Designing a minibinder against a SocA-like Panacea domain protein

Start with a tryptophan. It sits on a loop of the target, an antitoxin SocA-like Panacea domain-containing protein, and offers a broad aromatic face beside an acid, a valine and a histidine. Nearby, a helix presents an arginine, and a separate loop presents a tyrosine. The binder was a small helical protein of 92 residues. Nothing here was measured in a laboratory: the structures and the effects on binding are all computed predictions.

The target chain reads: MVTIYEVAKYFIKCANSRNEPLSHLKLQKLCYYAQAWHLAFYQAPMFDDEFEAWVHGPVNYKLYLDYREFGWSPIKEDTKSFQDSIFDDNGLHVLKQVWKKYGRLDAKVLEALTHSEDPWKKARMLIENDPYSPAIIEKDDMRSFYRGKLKGALN

The starting binder reads: MSKEERKIEHADRRLGEGLPFGSDYDEVVDRLVKIAERYVKKNPELKPRIKKILKKLKSYGPLSDEEYRILAKMLVFEHRRRKRRKKRRKRR

Computed backbone of the complex, before any changes:
Amino acid sequence: MVTIYEVAKYFIKCANSRNEPLSHLKLQKLCYYAQAWHLAFYQAPMFDDEFEAWVHGPVNYKLYLDYREFGWSPIKEDTKSFQDSIFDDNGLHVLKQVWKKYGRLDAKVLEALTHSEDPWKKARMLIENDPYSPAIIEKDDMRSFYRGKLKGALN
Amino acid sequence: MSKEERKIEHADRRLGEGLPFGSDYDEVVDRLVKIAERYVKKNPELKPRIKKILKKLKSYGPLSDEEYRILAKMLVFEHRRRKRRKKRRKRR
């Protein structure tokens, strides 16, 4: 099982290959949707790392700590040594589809999408009971919601 | 993890919502300047480091992990100050 860091490097590599800027906020949302759609397609997580429901949508705190040095500037990271073979076929399929579907959208559009979806909204309610809650977005909530979107799209 | 460290991490998450992702960066920096004025009065040994942090923020420069932690502790201080002032008003 890969970690969120390998998934992040995949998307940075995609942006580097197209000479396109990639913000930290957009990176967080791409990693979130990779997990979301892996749960929907295969009913299993791609990685165990968790997302928290921040004001700006889903965020993994450890990934935030690694990439906050860029602020809002594009991420500068060399990915020439990174190999896609670290992913199994299911994971790589999801990553390619996520990049295709979301890779051209602005970070704020992706943020707005996550704000409209139940997994983020449900996790935000945890803060009402404990203001210090990290507001973990539950994998079961993600699986149920995005699988429902997948089934709706197939009809 | 200690209760104090949980509060510092919570404040650090709120900094993340305001600084690297926020659309109102200049307003956040202005608030931090005002909080810093109160904080350095109680923590004068930190004044040179906090001045450097604020200068970096005003020029849109990156902060180190240690510098973020200092800001997080500053926000915990300010939150406590606001709660003490609110309690005093209620008792009156």
């Amino acid at each position: 099982m890969v970690t969120i860091y390998e998934v992040a490097k995949y998307f940075i590599k995609c942006a580097n290959s197209r000479n396109e800027p990639l913000s930290h906020l957009k990176l967080q949302k791409l990693c979130y949707y990779a997990q979301a759609w892996h749960l929907a397609f295969y009913q299993a997580p791609m990685f165990d790392d968790e997302f928290e429901a921040w004001v700006h949508g889903p965020v993994n705190y450890k990934l935030y700590l690694d990439y906050r040095e860029f602020g809002w500037s594009p991420i500068k990271e060399d990915t020439k040594s990174f190999q896609d073979s670290i992913f199994d076929d299911n994971g790589l399929h999801v990553l390619k589809q996520v990049w295709k579907k979301y890779g051209r959208l602005d970070a704020k559009v992706l943020e707005a999408l996550t704000h409209s979806e139940d997994p983020w909204k449900k996790a935000r309610m945890l803060i009402e009971n404990d203001p210090y809650s990290p507001a973990i977005i539950e994998k079961d909530d993600m699986r149920s919601f995005y699988r429902g979107k997948l089934k709706g799209a197939l009809n | 993890m200690s209760k104090e460290e949980r509060k510092i991490e919570h404040a650090d998450r709120r900094l993340g919502e305001g600084l690297p992702f926020g659309s109102d960066y200049d307003e956040v920096v202005d608030r931090l300047v005002k909080i810093a004025e109160r904080y350095v009065k109680k923590n004068p040994e930190l004044k040179p480091r906090i001045k450097k942090i604020l200068k970096k923020l005003k020029s849109y420069g990156p902060l180190s992990d240690e510098e973020y932690r200092i800001l997080a502790k500053m926000l915990v201080f300010e939150h406590r100050r606001r709660k003490r002032r609110k309690k005093r008003r209620k008792r009156r």

The tryptophan is target W54, its neighbours are E52, V55 and H56, the helical arginine is R68, and the other loop's tyrosine is Y132. In the starting model, helix 1 of the binder did most of the work. Binder R13 and E17 lay against W54, F21 reached H24, L25, W54 and H56, D12 paired with R68, and K7 and H10 rested on Y132. From helix 4, binder D65 and Y68 also met R68. This starting binder was the first baseline; each design below was compared with the best one so far.

The first design carried the substitution G22->A, in the loop after helix 1. Binder G22 had only a light touch on target H56. The predicted loss was large, and the baseline stayed as it was. The model gave no dependable placement for A22, so there were no new contacts to read. Alanine is only slightly larger than glycine, but a tight loop may have had no room for it; the old contact alone does not explain so big an effect.

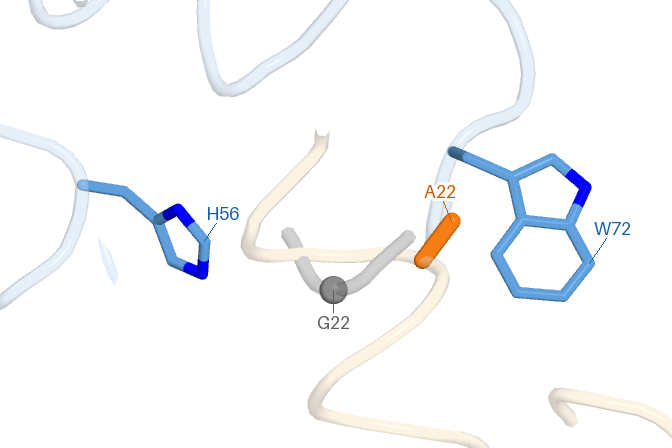
Close-up of G22->A laid onto the earlier design's pose, with target H56 and W72; the old side chain is gray, the new one orange and the target's residues blue. Only one of the repeated predictions is pictured each time, with dashes for its possible hydrogen bonds; a bond that most other predictions lack is treated as absent in the text.

Next came K7->I, near the start of helix 1, where the lysine had lain against target Y132. Computed binding went down sharply, and K7 was kept. The isoleucine had no reliable modelled position. It removed a positive charge and put a greasy side chain in its place, yet such a side chain can often sit well against an aromatic ring, so the contacts leave this result largely unexplained.

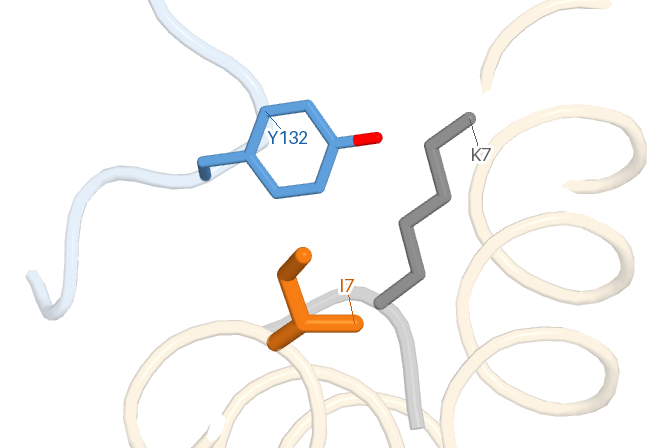
Close-up of K7->I, with target Y132.

The substitution R13->K then tested the middle of helix 1. Binder R13 had covered target E52, W54 and Y61 and formed a salt bridge with E52. Although lysine is also positively charged, this design suffered a large predicted loss and was not carried forward. No trustworthy contacts emerged for K13. Charge alone was apparently not enough here; arginine's larger, flatter end group probably suited the two aromatic residues better.

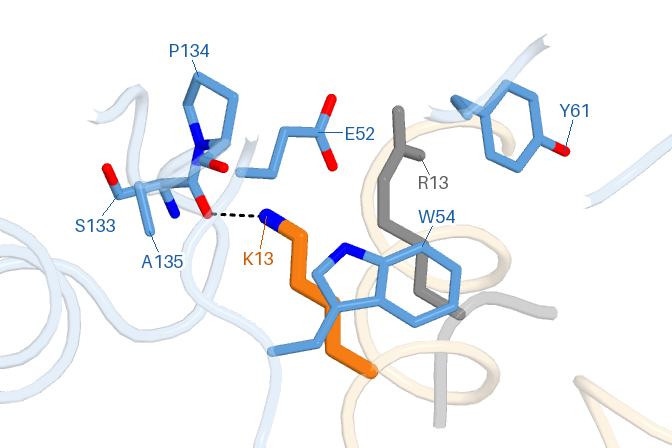
Close-up of R13->K, with target E52, W54, Y61, S133, P134 and A135.

Two substitutions came together in the following design, D12->E on helix 1 and Y68->F on helix 4. Binder D12 had hydrogen-bonded to target Y61 and made a salt bridge with R68, while Y68 had lain against that same arginine. The pair brought a large drop in computed binding, so neither was kept. Neither new residue could be placed with confidence. Glutamate keeps the charge but is longer, and phenylalanine keeps the ring but loses the hydroxyl; which change did the harm cannot be told from this pair.

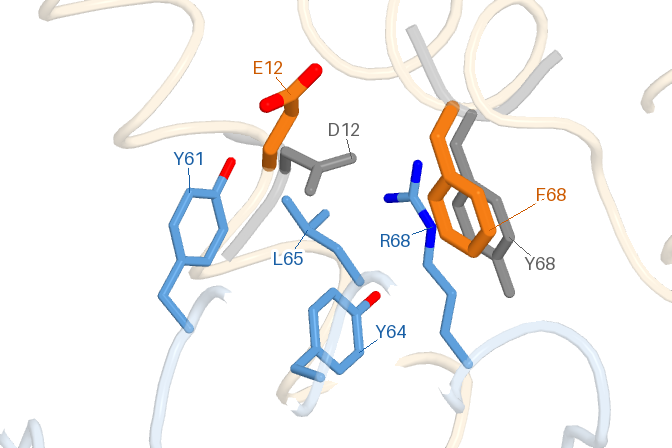
Close-up of D12->E and Y68->F, with target Y61, Y64, L65 and R68.

Attention returned to the loop with S23->D. Binder S23 had no lasting contact with the target. This time computed binding went up, a clear predicted gain, and D23 became part of the new baseline. The aspartate formed a salt bridge with target K108, and the backbone of binder P20 gained a hydrogen bond to W72. The likely reason is simple: a negative charge was placed within reach of a positive one that the serine had left unused.

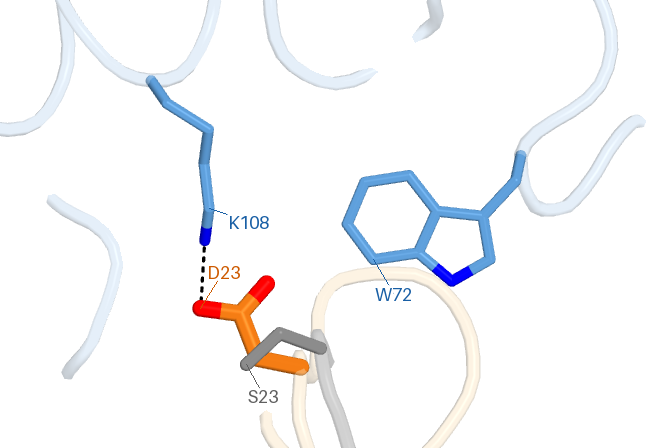
Close-up of S23->D, with target W72 and K108.

With D23 in place, E17->M was tried on helix 1. In this baseline binder E17 lay along target W54 and V55, its side chain hydrogen-bonded to the backbone of V55, its own backbone hydrogen-bonded to H56, and it formed a salt bridge with R124. The result was a large predicted loss, and E17 stayed. The model did not settle on a position for M17. Methionine can cover a greasy surface, but it has no charge, so the polar partners were probably left unsatisfied.

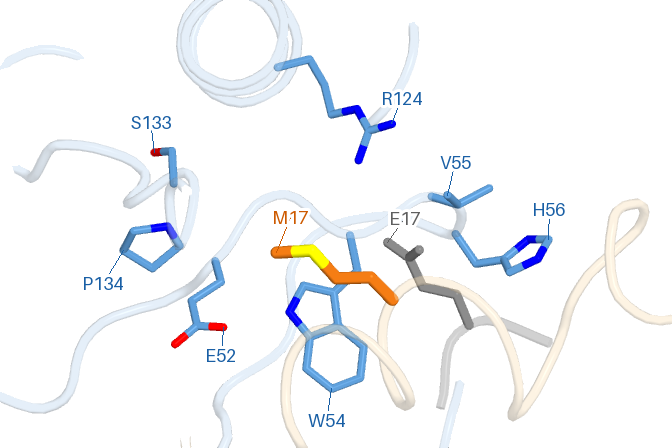
Close-up of E17->M, with target E52, W54, V55, H56, R124, S133 and P134.

On helix 4, Y68->D replaced a tyrosine that lay against target R68. An acid facing an arginine sounds attractive, but computed binding fell heavily and the baseline held. D68 had no dependable contacts. Binder D12 and D65 already offered negative charge to R68, so a third acid may have added little while the tyrosine's large aromatic surface was given up.

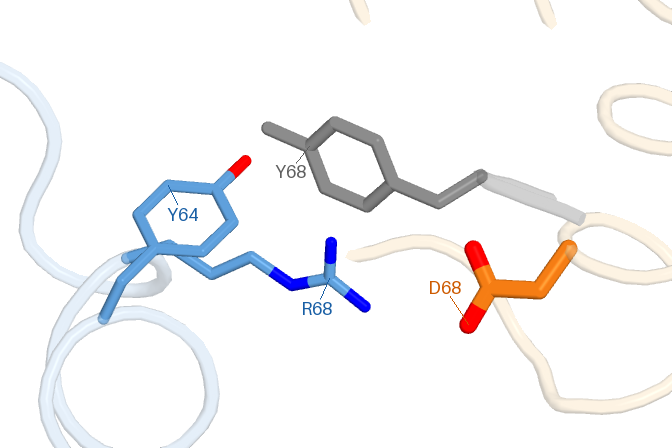
Close-up of Y68->D laid onto the earlier design's pose, with target Y64 and R68.

The next design joined E9->L and L19->P, both on helix 1. Binder E9 only grazed target Y61, and L19 only grazed W72. Their combined effect was a large predicted loss, and both original residues remained. Neither replacement was confidently placed. Such faint contacts do not account for the size of the drop. Proline is known to disturb helices, which makes it a reasonable suspect, but the pairing does not allow blame to be assigned.

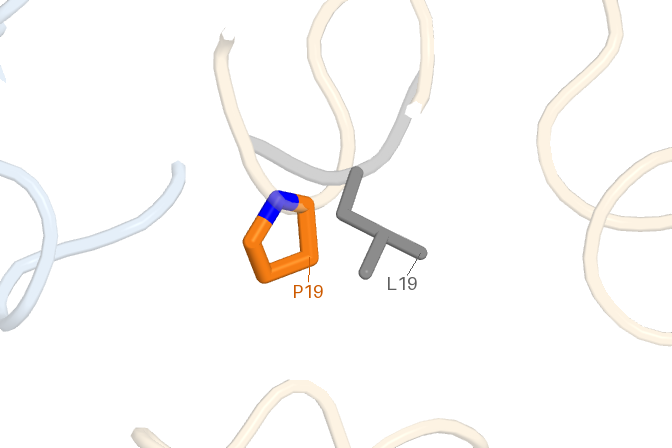
Close-up of L19->P laid onto the earlier design's pose; no target residue is close enough to be drawn.

Two glycines changed at once in the design with G16->W and G22->I. Binder G16, on helix 1, lightly touched target W54 and Y64; G22, in the loop, lightly touched H56 and W72. Again the predicted loss was large, and the glycines were retained. There were no reliable new contacts. Both substitutions swapped the smallest residue for a bulky one close to the target, so crowding is a likely cause, though the two effects cannot be separated.

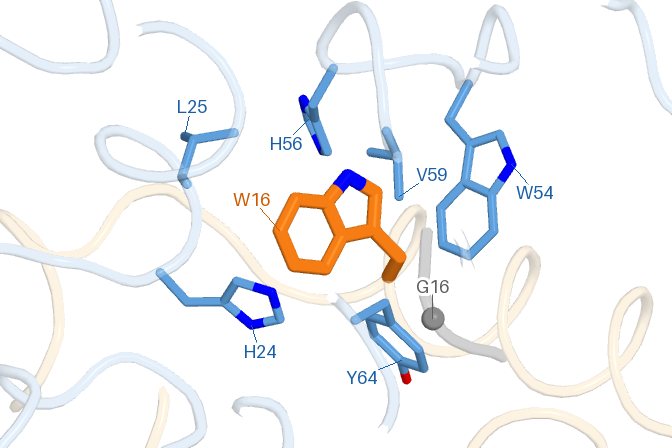
Close-up of G16->W, with target H24, L25, W54, H56, V59 and Y64.

Helix 1 then received E17->Y together with P20->N. Binder E17 still had the contacts described above, including its salt bridge with R124; P20 lay against target Y64, and its backbone hydrogen-bonded to W72. Computed binding went down by a large margin, and neither substitution was adopted. Here the model did show contacts. Y17 lay against W54, V55, H56 and Y132, while N20 made only slight contact with Y64, R68, G71 and W72. Binder R13 also gained contact with P134, but binder H79 lost a hydrogen bond to Y132. More aromatic contact evidently did not make up for what was lost, perhaps because tyrosine lacks the acid's charge; the share due to N20 is unknown.

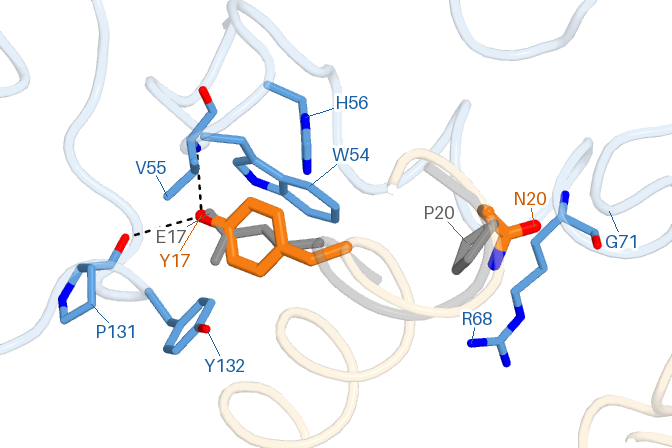
Close-up of E17->Y and P20->N, with target W54, V55, H56, R68, G71, P131 and Y132.

Position 7 came up again as K7->N. In the current baseline binder K7 only brushed target Y132. The predicted effect was essentially nil, and since the design was no better, K7 stayed. N7 brushed Y132 in much the same way. Asparagine is polar but uncharged, so lysine's positive charge was probably not essential at this spot.

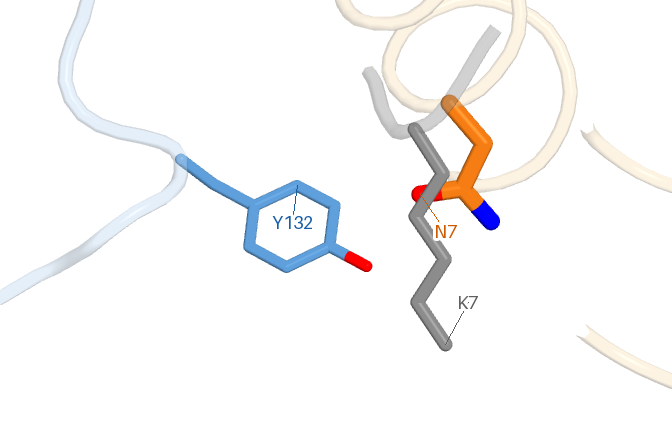
Close-up of K7->N, with target Y132.

Another pair on helix 1 combined E17->Y with L19->A. Binder E17 held its contacts with W54, V55, H56 and R124, and L19 merely skimmed W72. The outcome was a large predicted loss, leaving the baseline unchanged. Neither Y17 nor A19 had a confident position. The missing acid at position 17 is the likelier cause, since the leucine had so little contact to lose, but this design does not prove it.

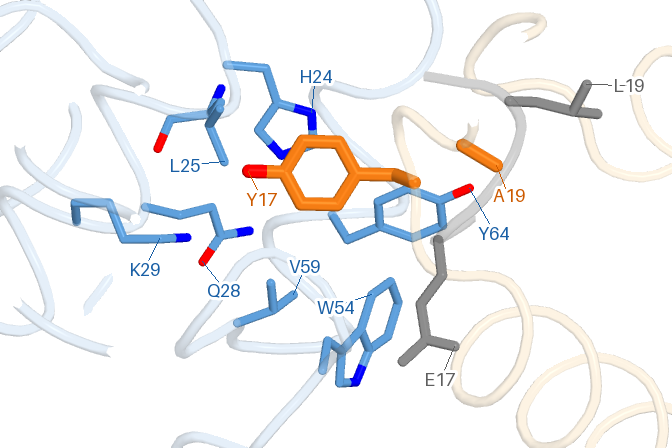
Close-up of E17->Y and L19->A, with target H24, L25, Q28, K29, W54, V59 and Y64.

L19->S was then paired with Y68->L, one on helix 1 and the other on helix 4. Binder L19 had its slight touch on target W72, and Y68 lay against R68. Computed binding dropped steeply, and both substitutions were set aside. The new side chains had no trustworthy contacts. Leucine is greasy but has no aromatic ring to lay against the arginine, which may have contributed; the part played by S19 cannot be separated.

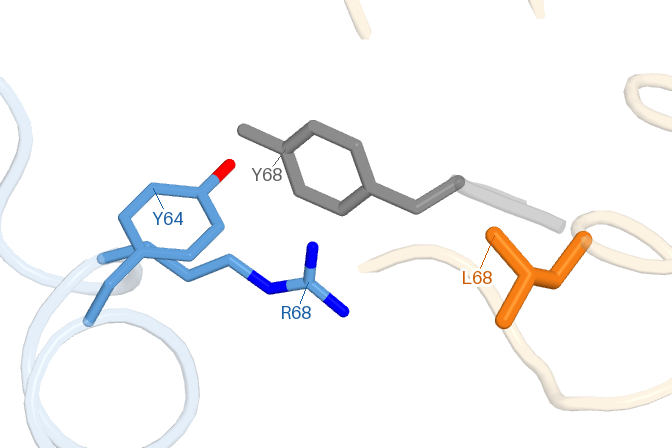
Close-up of Y68->L laid onto the earlier design's pose, with target Y64 and R68.

Neighbouring residues on helix 1 changed together in D12->N and R13->A. Binder D12 had bonded to target Y61 and R68, and R13 had covered E52, W54 and Y61 while pairing with E52. A large predicted loss followed, so D12 and R13 were kept. No contacts could be read for N12 or A13. The two substitutions removed one negative and one positive charge, each with a partner on the target, and that probably mattered, although the design does not show which counted for more.

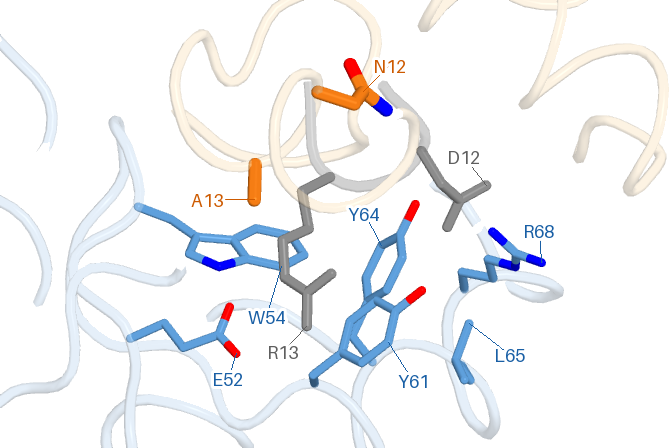
Close-up of R13->A and D12->N, with target E52, W54, Y61, Y64, L65 and R68.

The next design paired P20->V on helix 1 with K52->E on helix 3. Binder P20 had lain against target Y64, with its backbone hydrogen-bonded to W72; binder K52 had no lasting contact with the target. Computed binding went up strongly, a large predicted gain, and both substitutions entered the baseline. V20 lay against Y64 and G71, and the backbone of binder F21 gained a hydrogen bond to K108, while the one from position 20 to W72 was gone. Binder E52 still touched nothing steadily. Valine's compact, greasy side chain may suit this patch, but the contacts do not show what K52->E contributed, so the gain belongs to the pair.

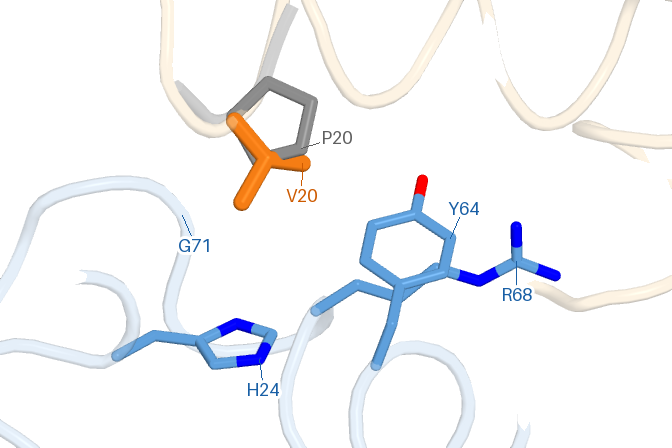
Close-up of P20->V, with target H24, Y64, R68 and G71.

Against this improved baseline, D12->S was tested alone on helix 1. Binder D12 hydrogen-bonded to target Y61 and formed a salt bridge with R68. The substitution caused a large predicted loss, and D12 remained. S12 kept the hydrogen bond to Y61 but not the salt bridge, and the backbone hydrogen bond from binder F21 to K108 also disappeared. The hydrogen bond to Y61 was evidently not enough alone; the lost negative charge opposite R68 is the likely reason.

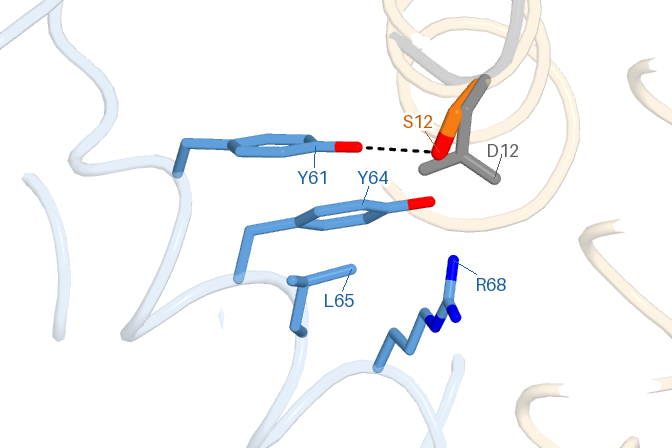
Close-up of D12->S, with target Y61, Y64, L65 and R68.

The best design overall was therefore the one carrying S23->D, P20->V and K52->E, with a large predicted gain over the starting binder. Its sequence is: MSKEERKIEHADRRLGEGLVFGDDYDEVVDRLVKIAERYVKKNPELKPRIKEILKKLKSYGPLSDEEYRILAKMLVFEHRRRKRRKKRRKRR

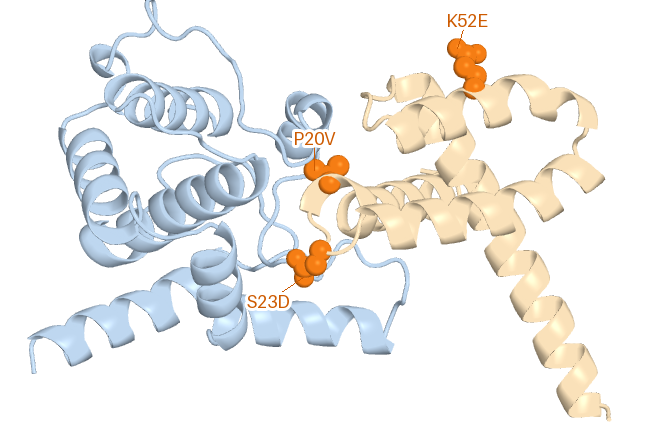
The whole final complex, with the target pale blue, the binder pale orange, and the side chains that differ from the start shown as orange spheres.

What the predictions favored was a helix 1 that matched the target charge for charge while covering its aromatic residues. Position 12 wanted an acid for R68: serine failed alone, while glutamate and asparagine failed only in pairs, so they are less certain. Position 13 wanted arginine for E52, W54 and Y61, since even lysine lost heavily. Position 17 wanted glutamate beside W54 and V55; methionine failed alone, and tyrosine failed in two different pairs. Position 23 favored an acid for K108. Position 20 seemed to accept a small greasy side chain against Y64 and G71, though valine was tested only alongside K52->E. On helix 4, position 68 favored tyrosine against R68; aspartate failed alone, and phenylalanine and leucine failed in pairs.

Binder H10 on Y132, F21 among H24, L25, W54 and H56, Y25 on W72, and D65 on R68 were never varied, so their value is inferred from contacts alone. Position 7 tolerated a polar side chain but not isoleucine. The things to avoid were added bulk at G22, probably also at G16, and any trade of a charged contact for a merely greasy one. L19 is best left alone, although its replacements were always tested with a partner.